# Mutating an antibody Fv against a Flavobacteriaceae monooxygenase

The surface covered by this antibody combined a helix, a stretch of β-sheet and the loops beside them. It belonged to an antibiotic biosynthesis monooxygenase from a Flavobacteriaceae bacterium, possibly one domain of the full protein. All structures and effects on binding described here were a model's estimates, and none was measured.

Target sequence: MHILNITFSVDPSVEEGFVSAVQQQIIPKLDHKSSLLRIHSDANTHPTFGLQIEFDSSSAVRDFKNIGLESIYQQLHTPFPNKWVSFATELEKLIP

Starting Fv: VH: EVQLLESGGRLVQPGGSLTLSCAASGFTIRENDVSWLRQAPGKGLEWVSGITRYAGVTYYAASVKGRFTISRDNSKNTLYLQMNSLTADDTAVYYCAKTLQSPPLIFYFHYWGQGTLVTVSS VL: DIQMTQSPSTLSASVGDRVNITCRASQSIRKNLAWYQQKPGKAPKFLMYKASNLLTGVPSRFSGSGSGTEFTLTISSLQPDDFATYYCQHGSFHTYTFGQGTKVEIK

Antibody residues are marked HC (heavy chain) or LC (light chain), and unmarked residues belong to the target. Numbering runs sequentially along each chain, without an antibody numbering scheme. Each mutant was built on the best design so far, the incumbent, and compared with it.

## HC Q101L and LC F93Y

HC Q101, in CDR-H3, only grazed target F87, while LC F93, in CDR-L3, nestled among S9, V10, D11, H46 and N82 through V85. Engineered into the starting design, the two mutations loosened predicted binding. The mutant had no reliable pose. An added hydroxyl may have crowded the site around LC F93, but either mutation could have been responsible.

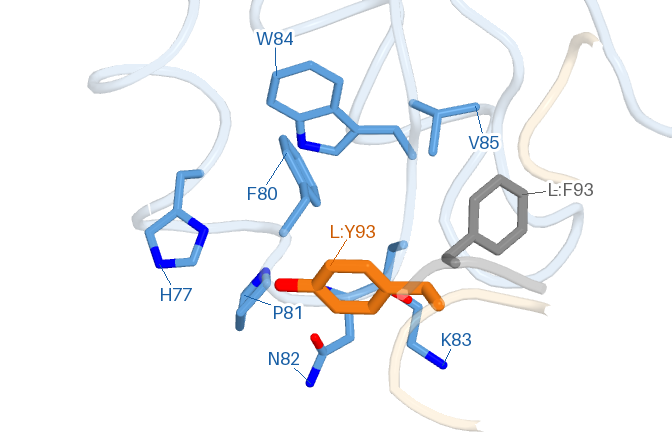
LC F93Y overlaid on the earlier pose near target H77 and F80 through V85, with the old side chain gray, the new one orange and target residues blue. Dashes in these pictures mark polar contacts in a single prediction; the text counts only contacts that most of the models share.

## HC Q101N

This mutation shortened the glutamine at the edge of target F87 while keeping its amide. Predicted affinity decreased relative to the incumbent. The model could not place the mutant with confidence, and so faint an original contact offered little explanation.

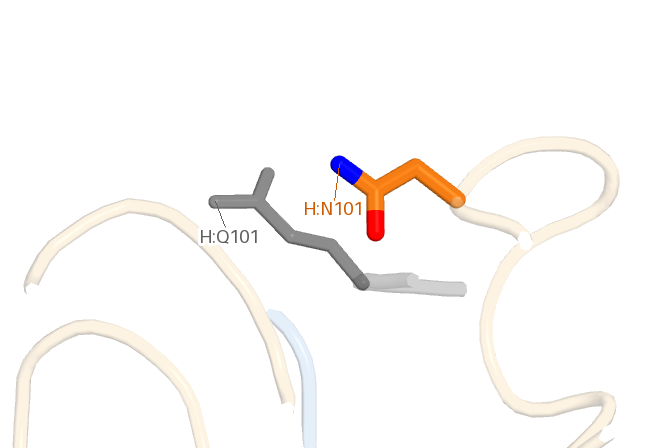
HC Q101N, with no target residue close enough to be drawn.

## HC S102G

HC S102, next along CDR-H3, rested against target F87. With glycine there, the modelled interface became weaker. No dependable pose emerged. Glycine lacks a side chain and frees the backbone, so the loop may have held its shape less well.

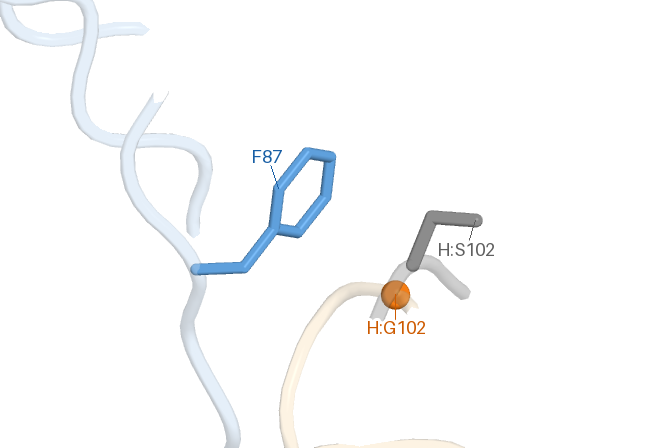
HC S102G overlaid on the earlier pose beside target F87.

## HC A55S

HC A55, in CDR-H2, lay against Y73 on the target helix. After the change to serine, the predicted interface was about as stable as before. Serine only brushed E70, Y73 and Q74, while HC Y59 added packing against H77. A side chain this small probably fitted without contributing much, and the incumbent stayed.

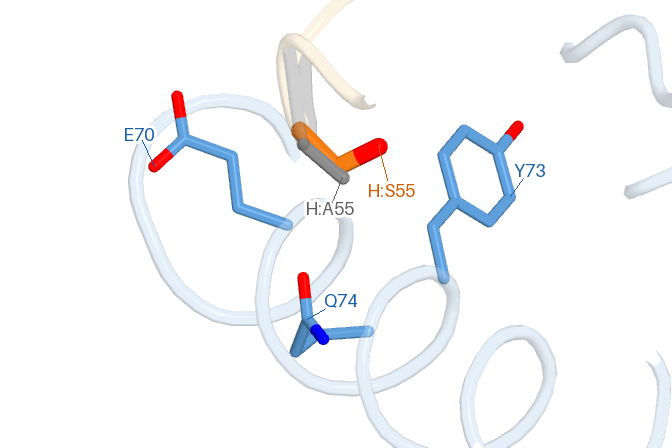
HC A55S beside target E70, Y73 and Q74.

## HC Y54S and HC A55E

HC Y54 covered L69, E70 and Y73 on the target helix, and HC A55 shared the contact with Y73. Against the incumbent, the double mutant lost on predicted affinity. Its pose was uncertain. Removing an aromatic ring and placing a negative charge near E70 were both possible costs, which this pairing could not separate.

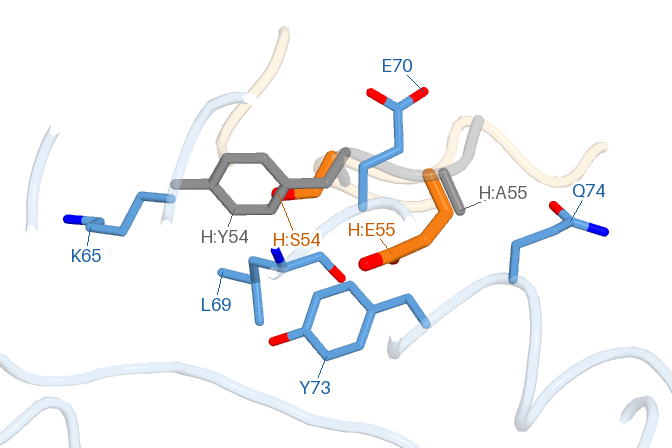
HC Y54S and HC A55E overlaid on the earlier pose near target K65, L69, E70, Y73 and Q74.

## HC P104E

HC P104, in CDR-H3, made only glancing contact with A43 in a target loop. In the model, glutamate appeared to leave the antibody better at binding, and this mutant became the incumbent. The new residue still only skimmed A43. Elsewhere, LC H94 gained packing on V85 and HC S102 lost its packing on F87. These contacts did not clearly explain the gain, though removing proline may have let the loop settle differently.

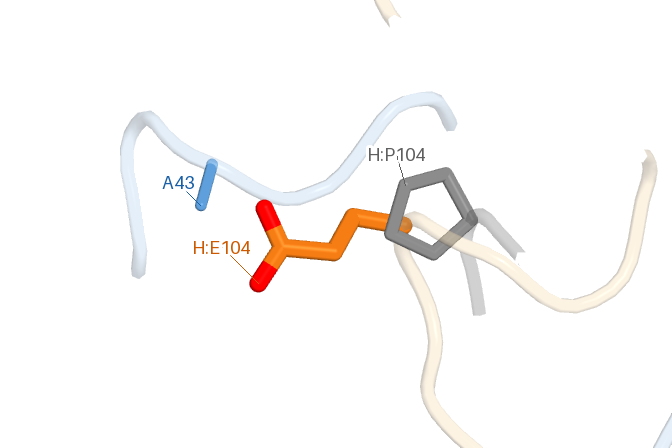
HC P104E beside target A43.

## HC R53F

HC R53, in CDR-H2, hydrogen-bonded to the backbone of target S86 and lay against S86 and F87. Introduced into the incumbent, phenylalanine tightened predicted binding and was carried forward.

The hydrogen bond disappeared, but the ring reached L69 and Y73 on the helix as well as S86, F87 and A88 on the strand. HC P103 also picked up T48. This largely nonpolar patch probably suited an aromatic ring better than a charged group, which is costly to shield from water.

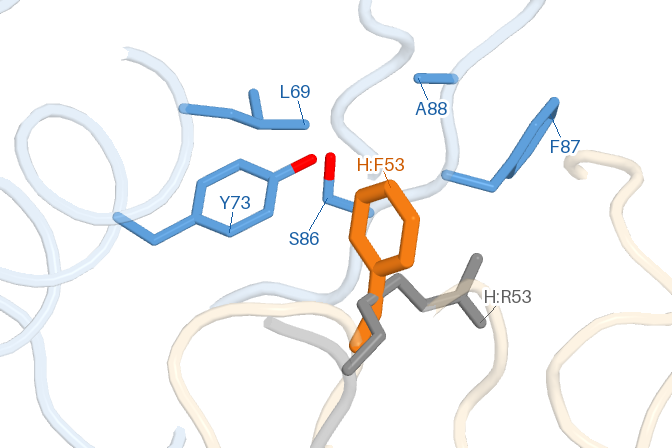
HC R53F among target L69, Y73, S86, F87 and A88.

## HC A55I and HC F107I

HC A55 sat against target Y73, and HC F107, in CDR-H3, against H46 and V85. With isoleucine at both positions, computed affinity fell sharply.

HC I55 spread over E70, Y73, Q74 and H77, but HC I107 made no lasting contact. HC F53 also lost L69 and A88, and LC F93 lost N82. Extra bulk at the helix may have displaced the antibody, the missing ring may have left a gap, or both.

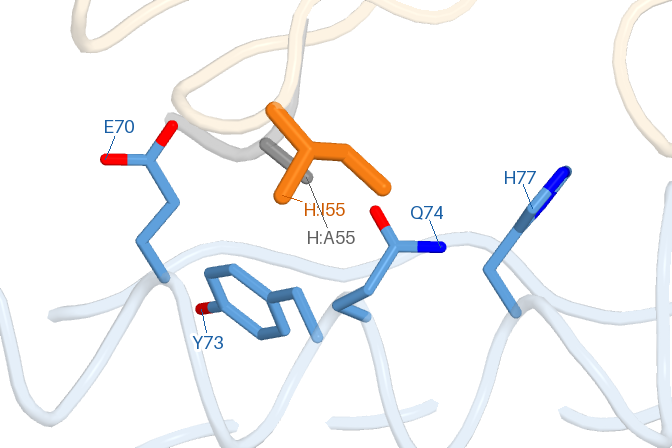
HC A55I beside target E70, Y73, Q74 and H77.

## HC Q101N and HC S102D

By now HC Q101 packed against target F87, which HC S102 only grazed. Under the paired mutations, the modelled interface became stronger, and both entered the incumbent.

The contacts with F87 stayed much the same, and LC N32 lost its packing on T45, so the contacts did not account for the gain. Asparagine and aspartate often stabilize turns and may have helped shape CDR-H3. HC Q101N alone had fared worse earlier, so either its partner or the intervening mutations could have made the difference.

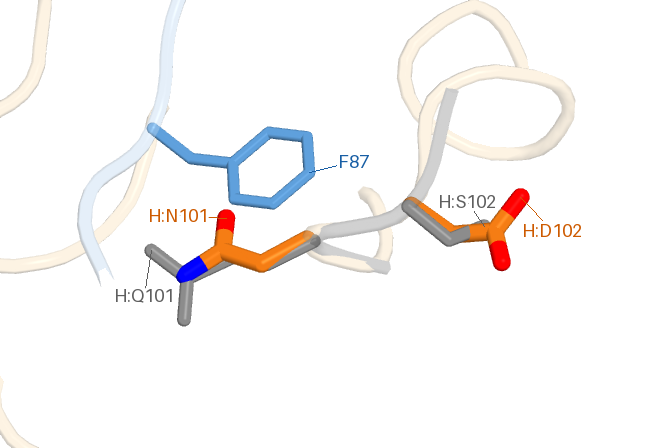
HC Q101N and HC S102D beside target F87.

## HC N101F

The newly installed HC N101 lay against target F87. After its replacement by phenylalanine, the predicted interface was far less stable. The ring still packed on F87, and no lost contact explained the drop. A large nonpolar residue may have strained this part of the loop, even with an aromatic partner available.

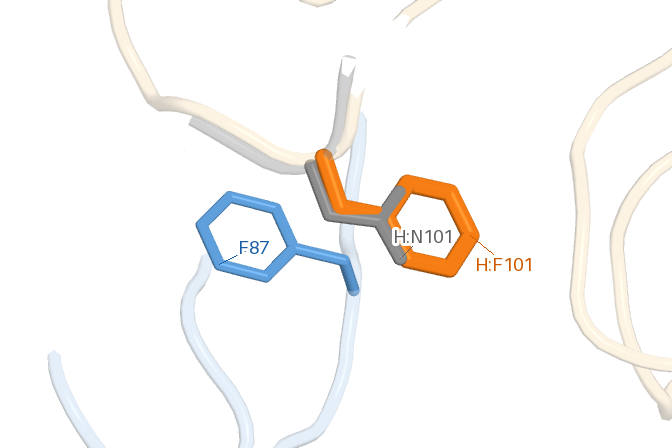
HC N101F beside target F87.

## HC V57I

HC V57, in CDR-H2, touched H77 on the target helix. The isoleucine mutant beat the incumbent on predicted affinity and replaced it. HC I57 kept the same partner, while HC F53 gave up its packing on S86. One extra carbon may have filled the space against the histidine ring more snugly.

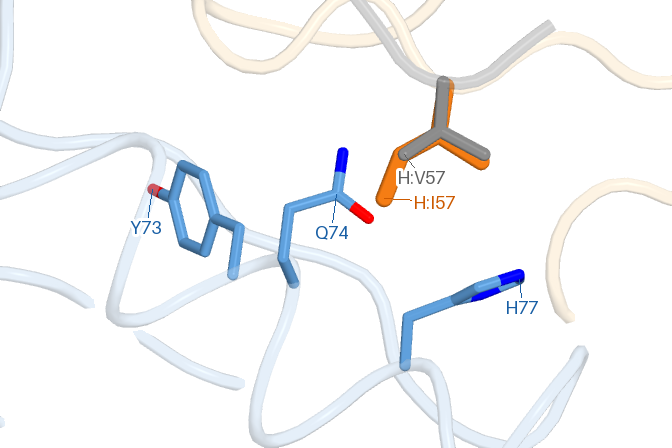
HC V57I near target Y73, Q74 and H77.

## HC I106Y

HC I106, in CDR-H3, rested on target V85. In the model, tyrosine appeared to leave the antibody worse at binding.

The ring reached both V85 and F87, but HC A55 lost its packing on E70 and HC Y59 its packing on H77. HC E104 also lost a hydrogen bond that it had by then formed with T45. The larger side chain may have gained its local contact by shifting the rest of the interface.

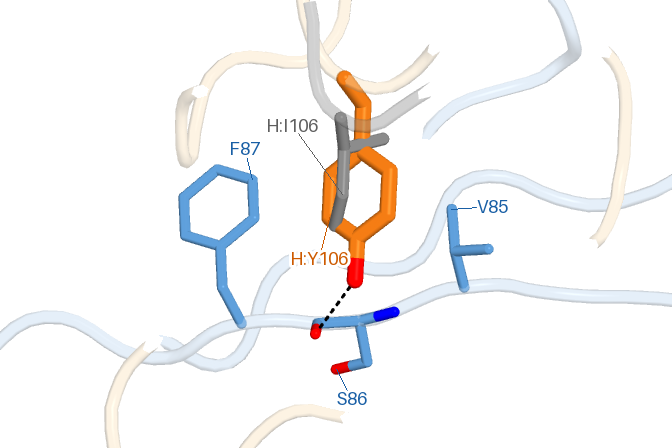
HC I106Y beside target V85, S86 and F87.

## HC A55Q

In the incumbent, HC A55 fitted against target E70 and Y73. Glutamine at this position loosened predicted binding. It packed on Y73 and Q74 and hydrogen-bonded to Q74, but no longer packed on E70, and HC Y59 slipped off H77. Since serine had been tolerated, the longer side chain was the likelier problem.

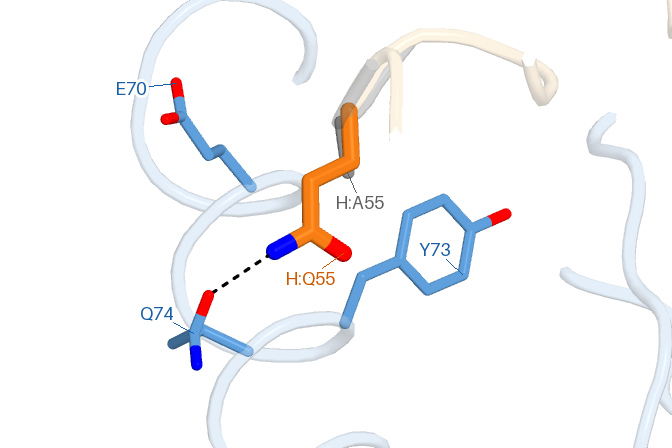
HC A55Q beside target E70, Y73 and Q74.

## HC F107K and LC N32D

HC F107 lay on target H46 and V85, while LC N32, in CDR-L1, only brushed T45 and H46. Predicted affinity was roughly maintained after both mutations, and the incumbent stayed.

HC K107 hardly met T45 and H46, but LC D32 hydrogen-bonded to both and packed on H46. Further packing appeared between HC I57 and Y73, HC P103 and N44, and LC K50 and T45. These gains may have offset the loss of the aromatic ring.

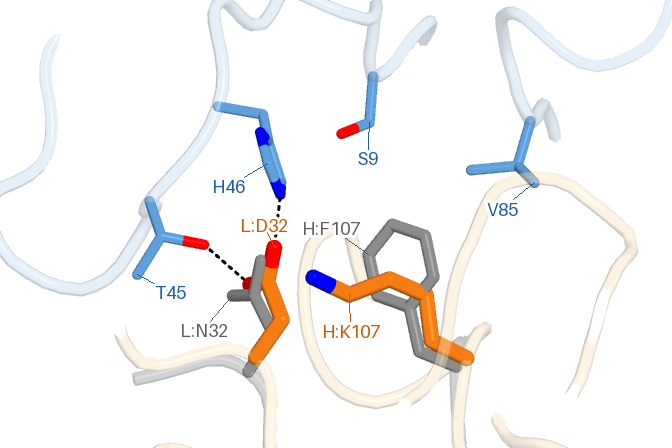
HC F107K and LC N32D near target S9, T45, H46 and V85.

## LC F93L

LC F93 still occupied its site among target S9, V10, D11, H46 and N82 through V85. With leucine there, the modelled interface became weaker.

Leucine kept D11, H46, K83, W84 and V85 but no longer packed on S9, V10 or N82. The contacts of HC A55 with E70 and HC Y59 with H77 also went, as did the hydrogen bond from HC E104 to T45. The site seemed to need the reach and flat shape of phenylalanine as well as its nonpolar character.

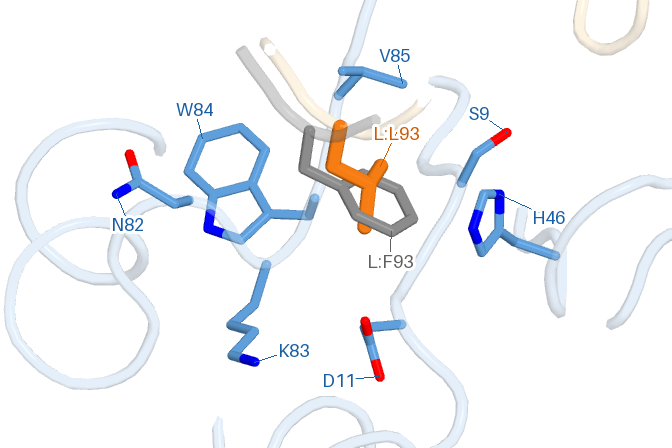
LC F93L among target S9, D11, H46 and N82 through V85.

## HC I57E

HC I57 packed against target H77. After mutation to glutamate, the predicted interface was less stable. Glutamate still touched H77 but formed no salt bridge, and HC A55 lost E70. A carboxylate without a polar partner probably suited this spot less well than valine or isoleucine.

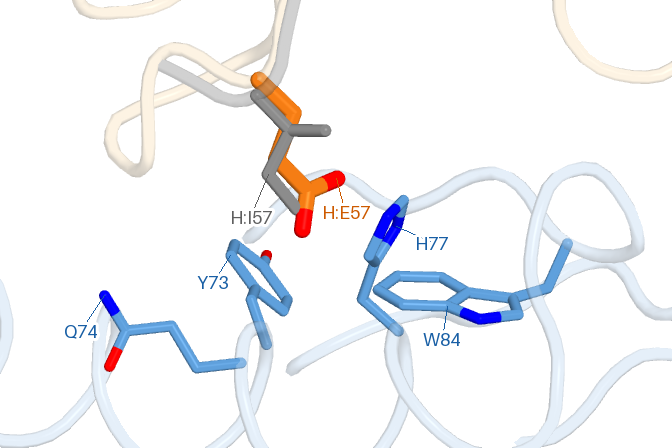
HC I57E near target Y73, Q74, H77 and W84.

## HC P103F

HC P103, in CDR-H3, lay against T48 and F87 on the target sheet. Against the incumbent, the phenylalanine mutant lost heavily on predicted affinity. The ring met S41 and T48 but left F87, and a new hydrogen bond from LC N32 to H46 did not compensate. Proline probably supplied both a compact fit and a useful backbone constraint.

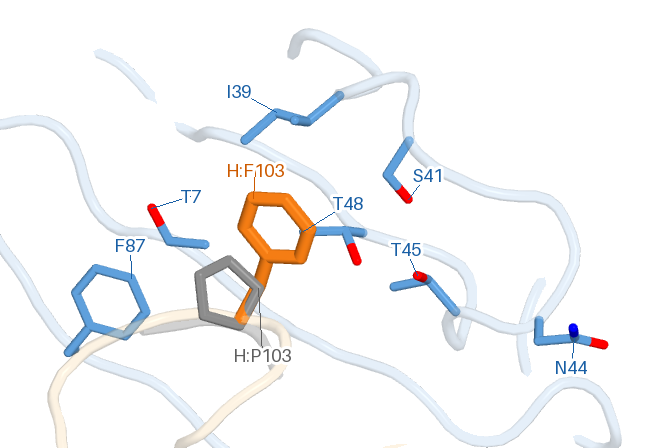
HC P103F near target T7, I39, S41, N44, T45, T48 and F87.

## HC Y54A and LC N32S

HC Y54 now lay on target K65 and L69, and LC N32 grazed T45 and H46. In the model, shrinking both left the antibody about as good at binding, so neither mutation was kept.

HC A54 packed on L69 and Y73, and LC S32 only skimmed T45. HC R30 traded its hydrogen bond to N66 for one to the backbone of K65. The tyrosine ring therefore seemed dispensable, at least in this combination.

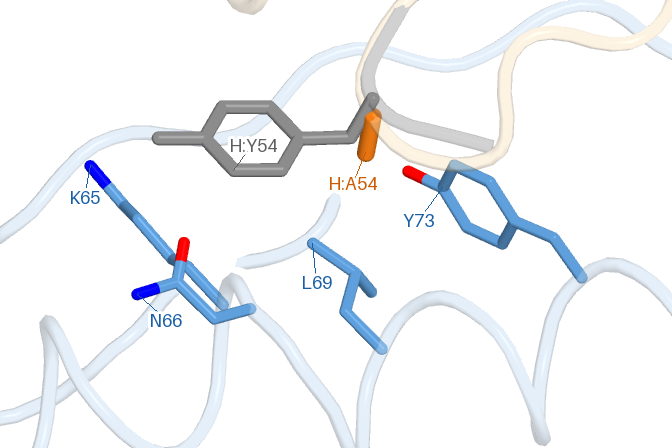
HC Y54A near target K65, N66, L69 and Y73.

## The resulting antibody

The best design carried HC R53F, HC V57I, HC Q101N, HC S102D and HC P104E, with the light chain unchanged. Its predicted binding was far better than that of the starting Fv, and its interface was modelled with confidence.

Final Fv: VH: EVQLLESGGRLVQPGGSLTLSCAASGFTIRENDVSWLRQAPGKGLEWVSGITFYAGITYYAASVKGRFTISRDNSKNTLYLQMNSLTADDTAVYYCAKTLNDPELIFYFHYWGQGTLVTVSS VL: DIQMTQSPSTLSASVGDRVNITCRASQSIRKNLAWYQQKPGKAPKFLMYKASNLLTGVPSRFSGSGSGTEFTLTISSLQPDDFATYYCQHGSFHTYTFGQGTKVEIK

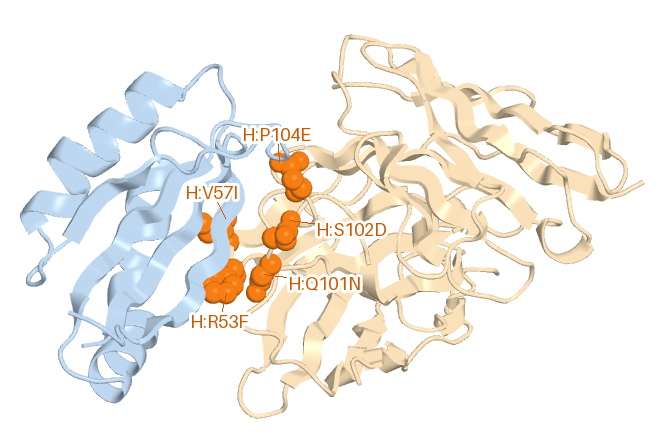
The whole final complex, with the target pale blue, the antibody pale orange and the side chains that differ from the start as orange spheres.

## What this target wants from a binder

The predictions favored phenylalanine at two sites: HC 53, bridging target L69 and Y73 to F87 and A88, and LC 93, between the S9–D11 segment, H46 and N82–V85. Along the helix, they favored a small residue at HC 55 and a branched nonpolar one at HC 57, with isoleucine preferred against H77.

In CDR-H3, they favored proline at HC 103 against T48 and F87, isoleucine over tyrosine at HC 106 against V85, and asparagine and aspartate as a pair at HC 101 and HC 102. Glutamate was preferred at HC 104, where it ultimately packed along A43–T45 and hydrogen-bonded to T45. Hydrogen bonds from LC R30, LC K50 and LC H94 to the target backbone also remained, though these residues were never varied. HC 54, HC 107 and LC 32 tolerated some changes, but only paired mutations were tested there.

The predictions disfavored large rings at HC 101, HC 103 and HC 106, glycine at HC 102, longer side chains at HC 55, a negative charge at HC 57 and leucine at LC 93. An added contact was no guarantee of better predicted binding, particularly when contacts elsewhere were lost.